Mutating a helical minibinder against the ArsR2 repressor

The starting design was an 87-residue minibinder that lay with its second and third helices against a mostly helical surface of ArsR2, a putative arsenical resistance operon repressor from Halobacterium salinarum.

Target sequence: MVQDATADGVMDASDACCAPPGNVDSDAMATDLQVLSAMGNDTRYELLRRIANADDGVCVCDLEATVGVSQSAVSQALSRLYTAGLVTRRKEGSWRYYEPTETTEVLLETLDDLRGNHE

Starting binder: SREEAIRALRALIAALRRIEAGEKVSNDELARLFNAVYRAAFKYGKEAGLRALSLQDSIDEAYGEKGREYIREYIEYAEELLRKVSQ

Here is the predicted structure of the unmutated complex.
Amino acid sequence: MVQDATADGVMDASDACCAPPGNVDSDAMATDLQVLSAMGNDTRYELLRRIANADDGVCVCDLEATVGVSQSAVSQALSRLYTAGLVTRRKEGSWRYYEPTETTEVLLETLDDLRGNHE
Amino acid sequence: SREEAIRALRALIAALRRIEAGEKVSNDELARLFNAVYRAAFKYGKEAGLRALSLQDSIDEAYGEKGREYIREYIEYAEELLRKVSQ
């Protein structure tokens, strides 16, 4: 007795009609990856934390004094953070100061909360 | 727009060629150009955007000759993207 191929070949319409996973908003993905990749480096992350932890804006020379990389590497890292919208900056005379954006404050607080819950 | 993407691609290629030749380029200007090209590449396609981001990270983190190799690689990538966007 031949097994009826119809039973094997009949697909349940509900199986074939499963909705595809939700699409990812391309603009949101581009923005979020830019932010996350900017944070995802040891020098940039340390600079971001030091800027966010300060009571007032942080002068670039103080940042250069505290991290163990060249002044050029600090300048490049800060430009990357600035373009990603993680810090703002202002000049007072010949000195440049950096402050965290709201995005940075929310992200770092969220990371702290998550880490605290897993400790 | 398409015209803005073409302008950004040309500007980044020129800036990277200046760096390759040993000239100084402002870190702020370079970061702005990377961002503009990244956004343009991502609109063209996810793979293009991810490649642009990966190459930017490689250039930002590399030292010496390795950095120059990534710069050459990005120039080649950007020229190919420029041809595709221009069609």

The binder's second helix ran from target Ser75 and Ser79 to a patch formed by target Met29, Ala30 and Leu33. Its third helix presented acidic side chains to target Arg44 and Arg80. All structures and binding changes here are computational predictions, not observations. Each design was made from the best one so far, called the template.

When phenylalanine was introduced in place of Asn27, predicted binding was essentially unchanged. On the second helix, the asparagine had hydrogen-bonded to target Ser75 and touched target Gln76. The ring only rested against that serine, though new contacts elsewhere may have compensated. The template kept asparagine.

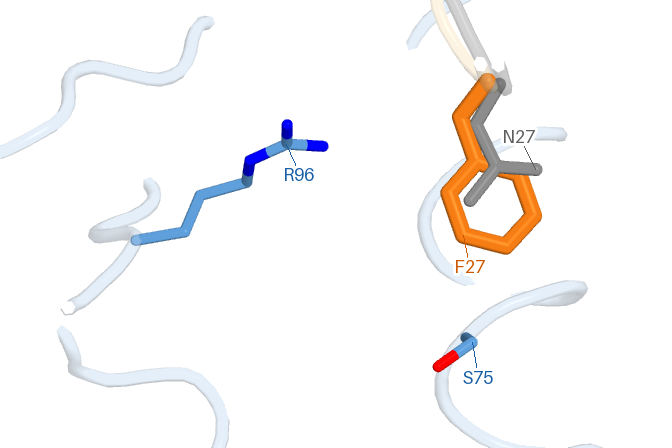
Phenylalanine (orange) in place of Asn27 (gray), with target Ser75 and Arg96 in blue and the old binder overlaid on the new pose. Only one of the repeated predictions is pictured each time, with dashes for its possible hydrogen bonds; the text counts only contacts that most of the models share.

Next to the template, the design with glutamate in place of Phe42 was predicted to bind far worse. The ring had covered target Met29, Ala30 and Leu33, and the mutant could not be placed reliably. A charge was probably costly on this nonpolar patch.

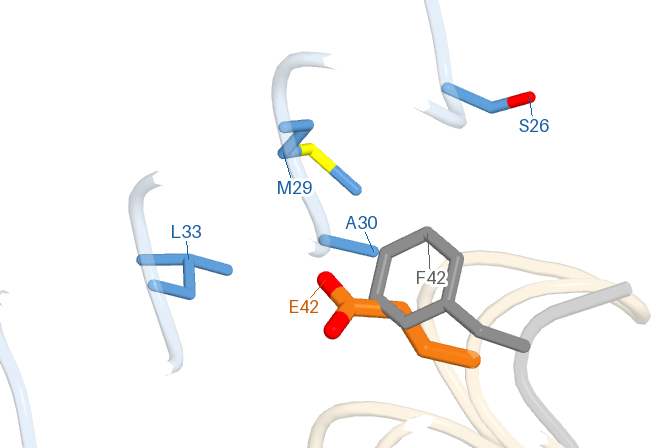
Glutamate in place of Phe42, with target Ser26, Met29, Ala30 and Leu33.

Introduced into the second helix, threonine in place of Ala31 lowered the computed affinity. The alanine had sat against target Ser79. No dependable pose emerged for threonine, so crowding by its branch close to the backbone is only a possible explanation.

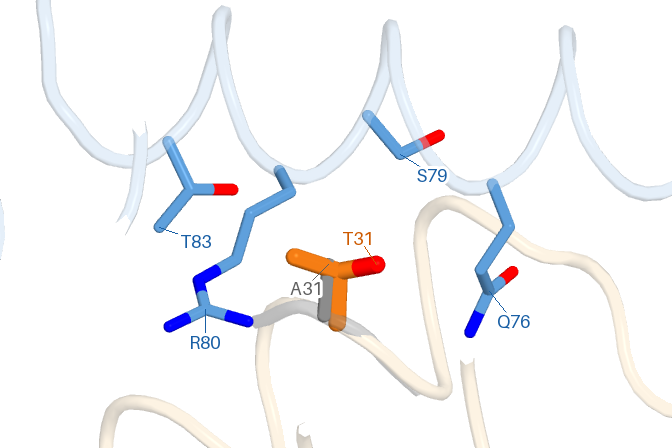
Threonine in place of Ala31, with target Gln76, Ser79, Arg80 and Thr83.

Modelled binding with glutamate in place of Arg68 was about the same. Neither residue made a lasting target contact from the fourth helix, which probably explains why the charge reversal was tolerated. It was not kept.

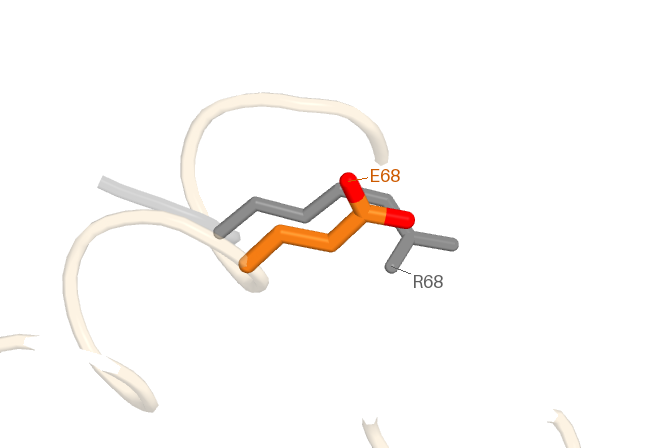
Glutamate in place of Arg68, with no target residue near enough to draw.

When phenylalanine went in place of Tyr38, predicted binding weakened. This second-helix tyrosine had leaned on target Ala30 and hydrogen-bonded to its backbone. The mutant's placement was uncertain, but since only the hydroxyl was removed, that bond probably mattered.

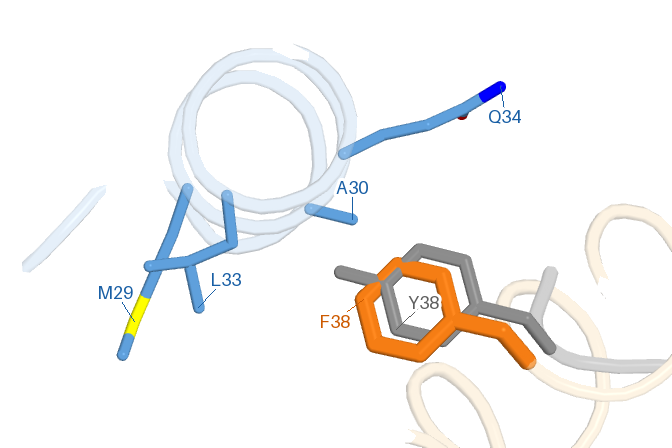
Phenylalanine in place of Tyr38, with target Met29, Ala30, Leu33 and Gln34.

Compared with the template, the design with asparagine in place of Ala31 was predicted to bind better. Where alanine had merely touched target Ser79, asparagine hydrogen-bonded to it and reached target Thr83. Binder Asn27 also gained a backbone hydrogen bond with that serine. Given the threonine result, the amide's reach and shape seemed to matter more than polarity alone. This became the template.

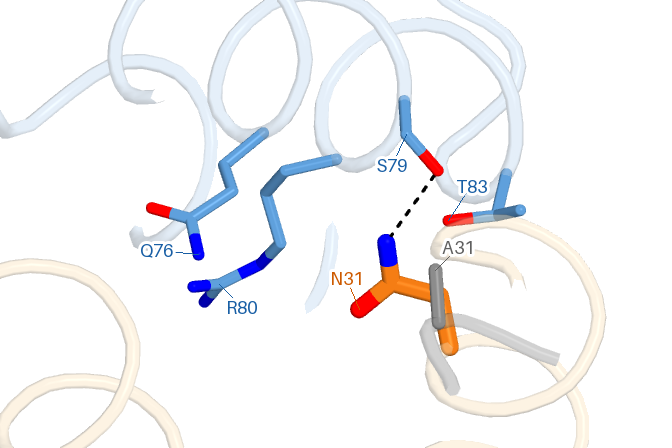
Asparagine in place of Ala31, with target Gln76, Ser79, Arg80 and Thr83.

Placed in the third helix, tryptophan in place of Gln56 greatly improved the computed affinity. Glutamine had touched only target Arg80, while the indole spanned target Gln34, Arg80 and Thr83. A broad ring can cover the flat groups and carbon stems of polar side chains, which likely helped here. The salt bridge to target Arg44 also passed from binder Asp57 to Asp60. The mutation was carried forward.

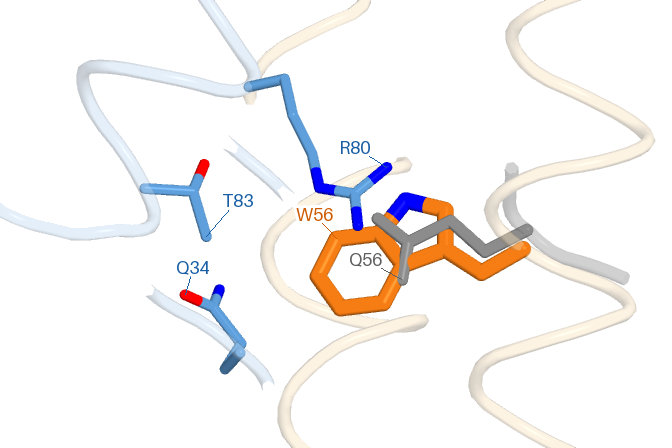
Tryptophan in place of Gln56, with target Gln34, Arg80 and Thr83.

Predicted binding with histidine in place of Asn27 was weaker. Histidine kept the contacts with target Ser75, Gln76 and Ser79 and added a hydrogen bond to the glutamine's backbone. However, binder Tyr38 and Trp56 both lost touch with target Gln34, so the local gain may have cost a better fit elsewhere.

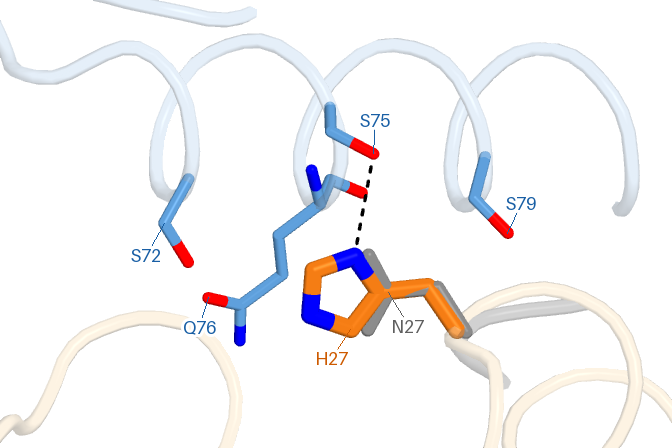
Histidine in place of Asn27, with target Ser72, Ser75, Gln76 and Ser79.

When tyrosine was put in place of Arg39 on the second helix, modelled binding hardly changed. The ring lay against target Ala30 and Thr31 as arginine had, without the hydrogen bond to the threonine. That bond was apparently dispensable, but the template retained arginine.

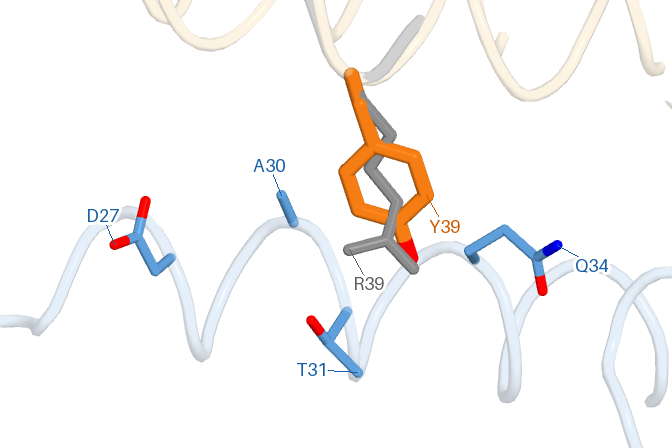
Tyrosine in place of Arg39, with target Asp27, Ala30, Thr31 and Gln34.

Next to the template, the design with histidine in place of Arg39 was predicted to bind far worse. Histidine still touched target Ala30 but left target Thr31 and hydrogen-bonded to target Gln34. Binder Asn27, Asn31 and Tyr38 also lost contacts. Shorter than arginine or tyrosine, it may have seated the helix less favorably.

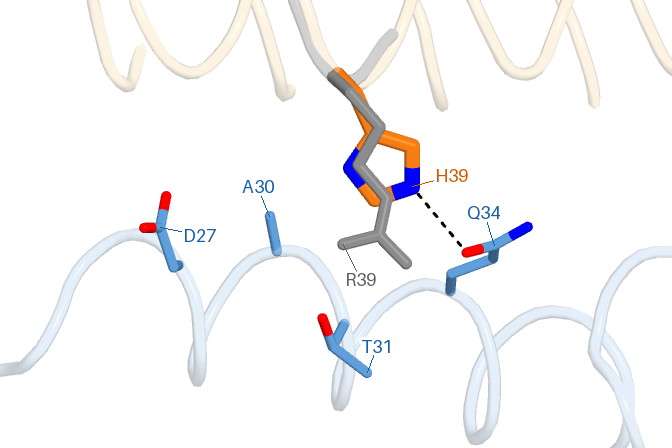
Histidine in place of Arg39, with target Asp27, Ala30, Thr31 and Gln34.

Introduced into the binder, aspartate in place of Phe42 sharply reduced the expected affinity. Without the ring on target Met29, Ala30 and Leu33, no convincing bound arrangement was found. As with glutamate, a carboxylate seemed poorly suited to this greasy surface.

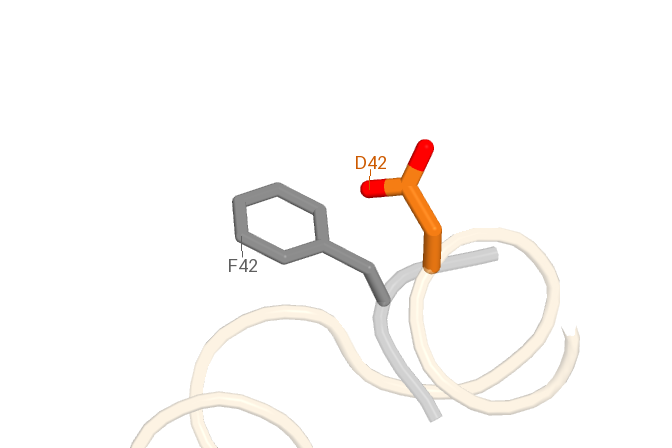
Aspartate in place of Phe42, with the old binder overlaid on the new pose and no target residue close enough to show.

Computed binding with tryptophan in place of Asp28 was weaker. From the second helix, aspartate had hydrogen-bonded to target Ser79 and formed a salt bridge with target Arg89. Tryptophan instead lay against both, along with target Leu78, Tyr82 and Tyr98. The wider contact apparently did not repay the lost polar bonds and looser packing elsewhere.

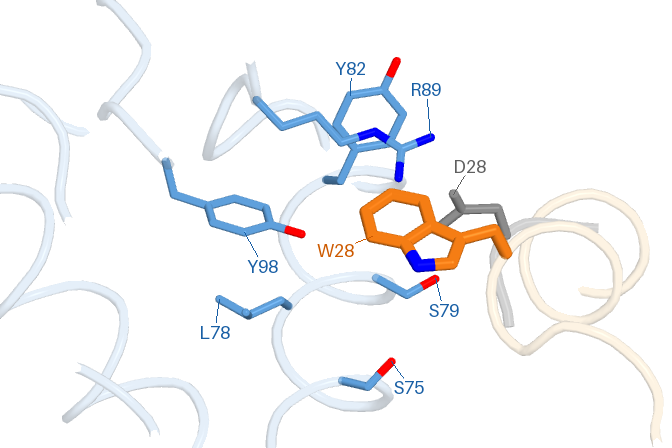
Tryptophan in place of Asp28, with target Leu78, Ser79, Tyr82, Arg89 and Tyr98.

When glutamate was introduced in place of Leu53, predicted binding fell steeply. This third-helix leucine had nestled against target Leu33 and Ser37, and the mutant had no trustworthy pose. The penalty for burying a charge is a likely cause.

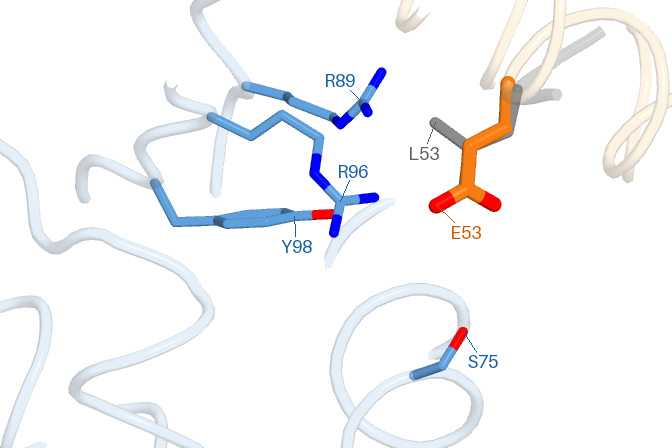
Glutamate in place of Leu53, with target Ser75, Arg89, Arg96 and Tyr98 and the old binder overlaid on the new pose.

Against the template, the design with serine in place of Ala62 was predicted to bind slightly better. This loop position made no consistent target contact before or after, so the contacts do not explain the small gain. Serine joined the template.

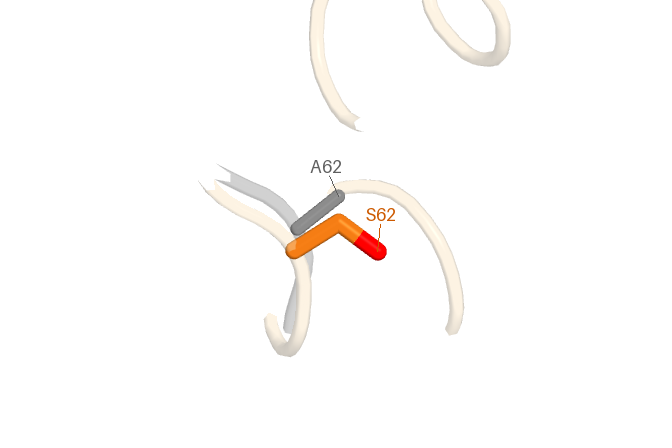
Serine in place of Ala62, with no target residue near enough to draw.

In the third helix, methionine in place of Lys46 gave a lower modelled affinity. Both side chains touched target Met29, so a more hydrophobic partner for it brought no evident benefit. Binder Asn35 lost contact with target Thr83 while other contacts formed, leaving the cause unclear.

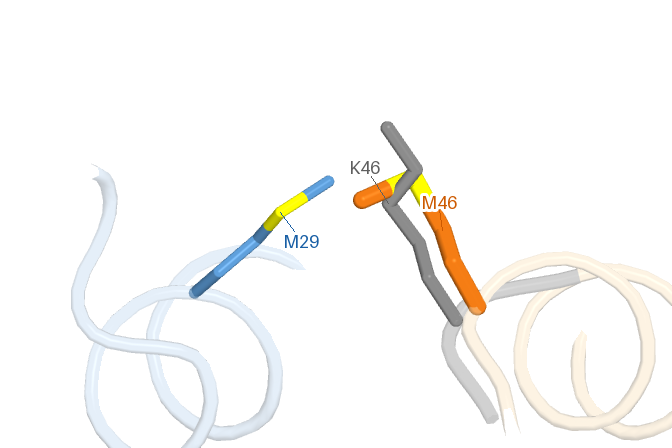
Methionine in place of Lys46, with target Met29.

Predicted binding with isoleucine in place of Asp57 was far weaker. This third-helix aspartate had hydrogen-bonded to target Ser37 and paired with the charge of target Arg80. Isoleucine merely touched the serine, probably leaving both polar groups less well satisfied.

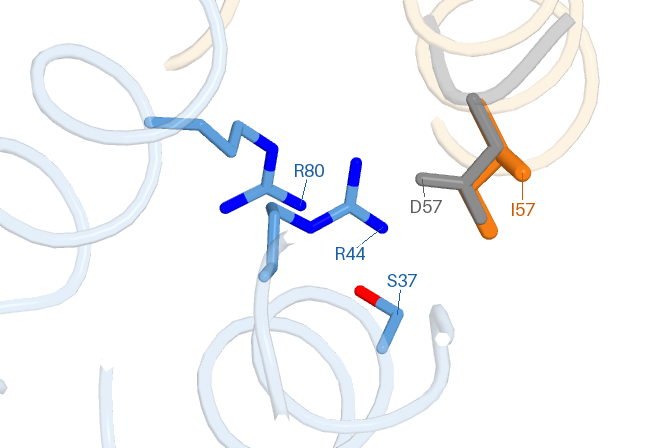
Isoleucine in place of Asp57, with target Ser37, Arg44 and Arg80.

When leucine went in place of Asn35 on the second helix, computed binding improved. Asparagine had hydrogen-bonded to target Gln34 and touched target Thr83. Leucine packed against both, and binder Leu53 now reached that glutamine too. Better nonpolar packing seemed to outweigh the lost hydrogen bond and the departure of binder Arg39 from target Ala30 and Thr31. This became the template.

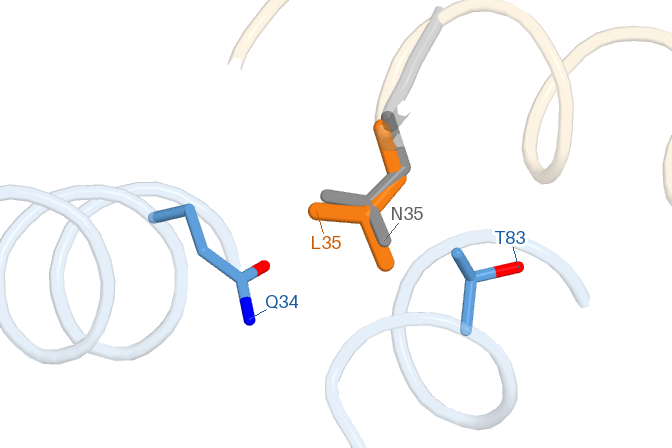
Leucine in place of Asn35, with target Gln34 and Thr83.

Next to the template, the design with phenylalanine in place of Trp56 was predicted to bind far worse. Tryptophan's only steady partner in this template was target Arg80, which phenylalanine also touched. The smaller ring may have covered it less fully. Elsewhere, binder Asn27 lost its hydrogen bonds and binder Phe42 came away from target Leu33.

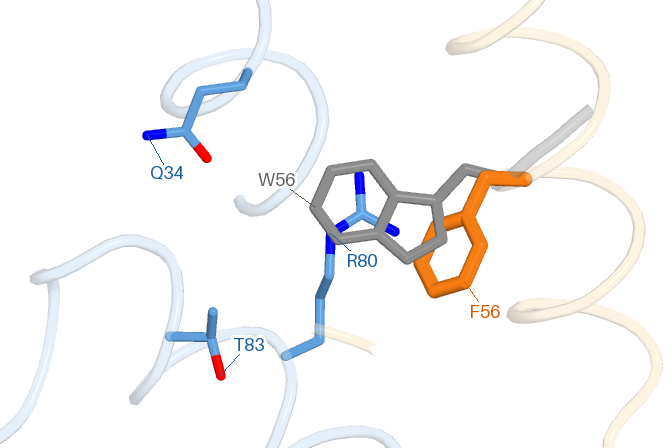
Phenylalanine in place of Trp56, with target Gln34, Arg80 and Thr83.

The best design overall carried asparagine in place of Ala31, leucine in place of Asn35, tryptophan in place of Gln56 and serine in place of Ala62. It was predicted to bind far better than the start, with a confidently modelled interface.

Final binder: SREEAIRALRALIAALRRIEAGEKVSNDELNRLFLAVYRAAFKYGKEAGLRALSLWDSIDESYGEKGREYIREYIEYAEELLRKVSQ

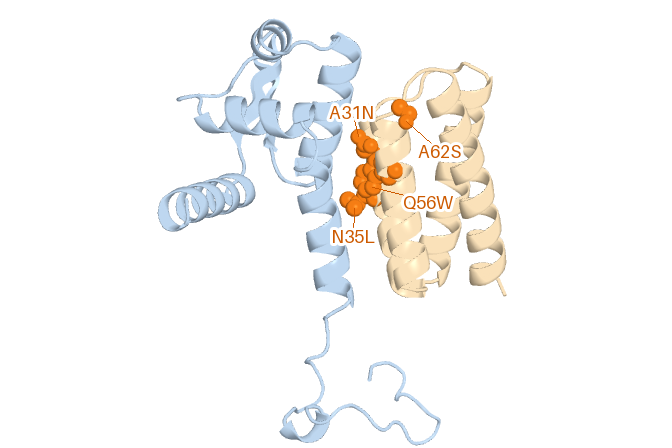
The final complex, with the target pale blue, the binder pale orange and the mutated side chains as orange spheres.

For this target, the predictions favor hydrophobic packing flanked by specific polar bonds. The packing came from binder Phe42 and Leu53 around target Leu33, binder Leu35 between target Gln34 and Thr83, and the large indole of binder Trp56 on target Arg80. The favored polar groups were the binder's Asn31 amide at target Ser79, its Tyr38 hydroxyl at the backbone of target Ala30, and its Asp28 and Asp57 carboxylates facing target Arg89 and Arg80. Binder Asp60 and Glu61 also paired with target arginines but were never varied.

On the binder, the predictions argue against acids at positions 42 and 53, hydrophobic replacements for the aspartates at 28 and 57, and phenylalanine at 38 or 56. They also disfavor threonine at 31, methionine at 46, and histidine at 27 or 39, although each of those last two positions tolerated another aromatic ring.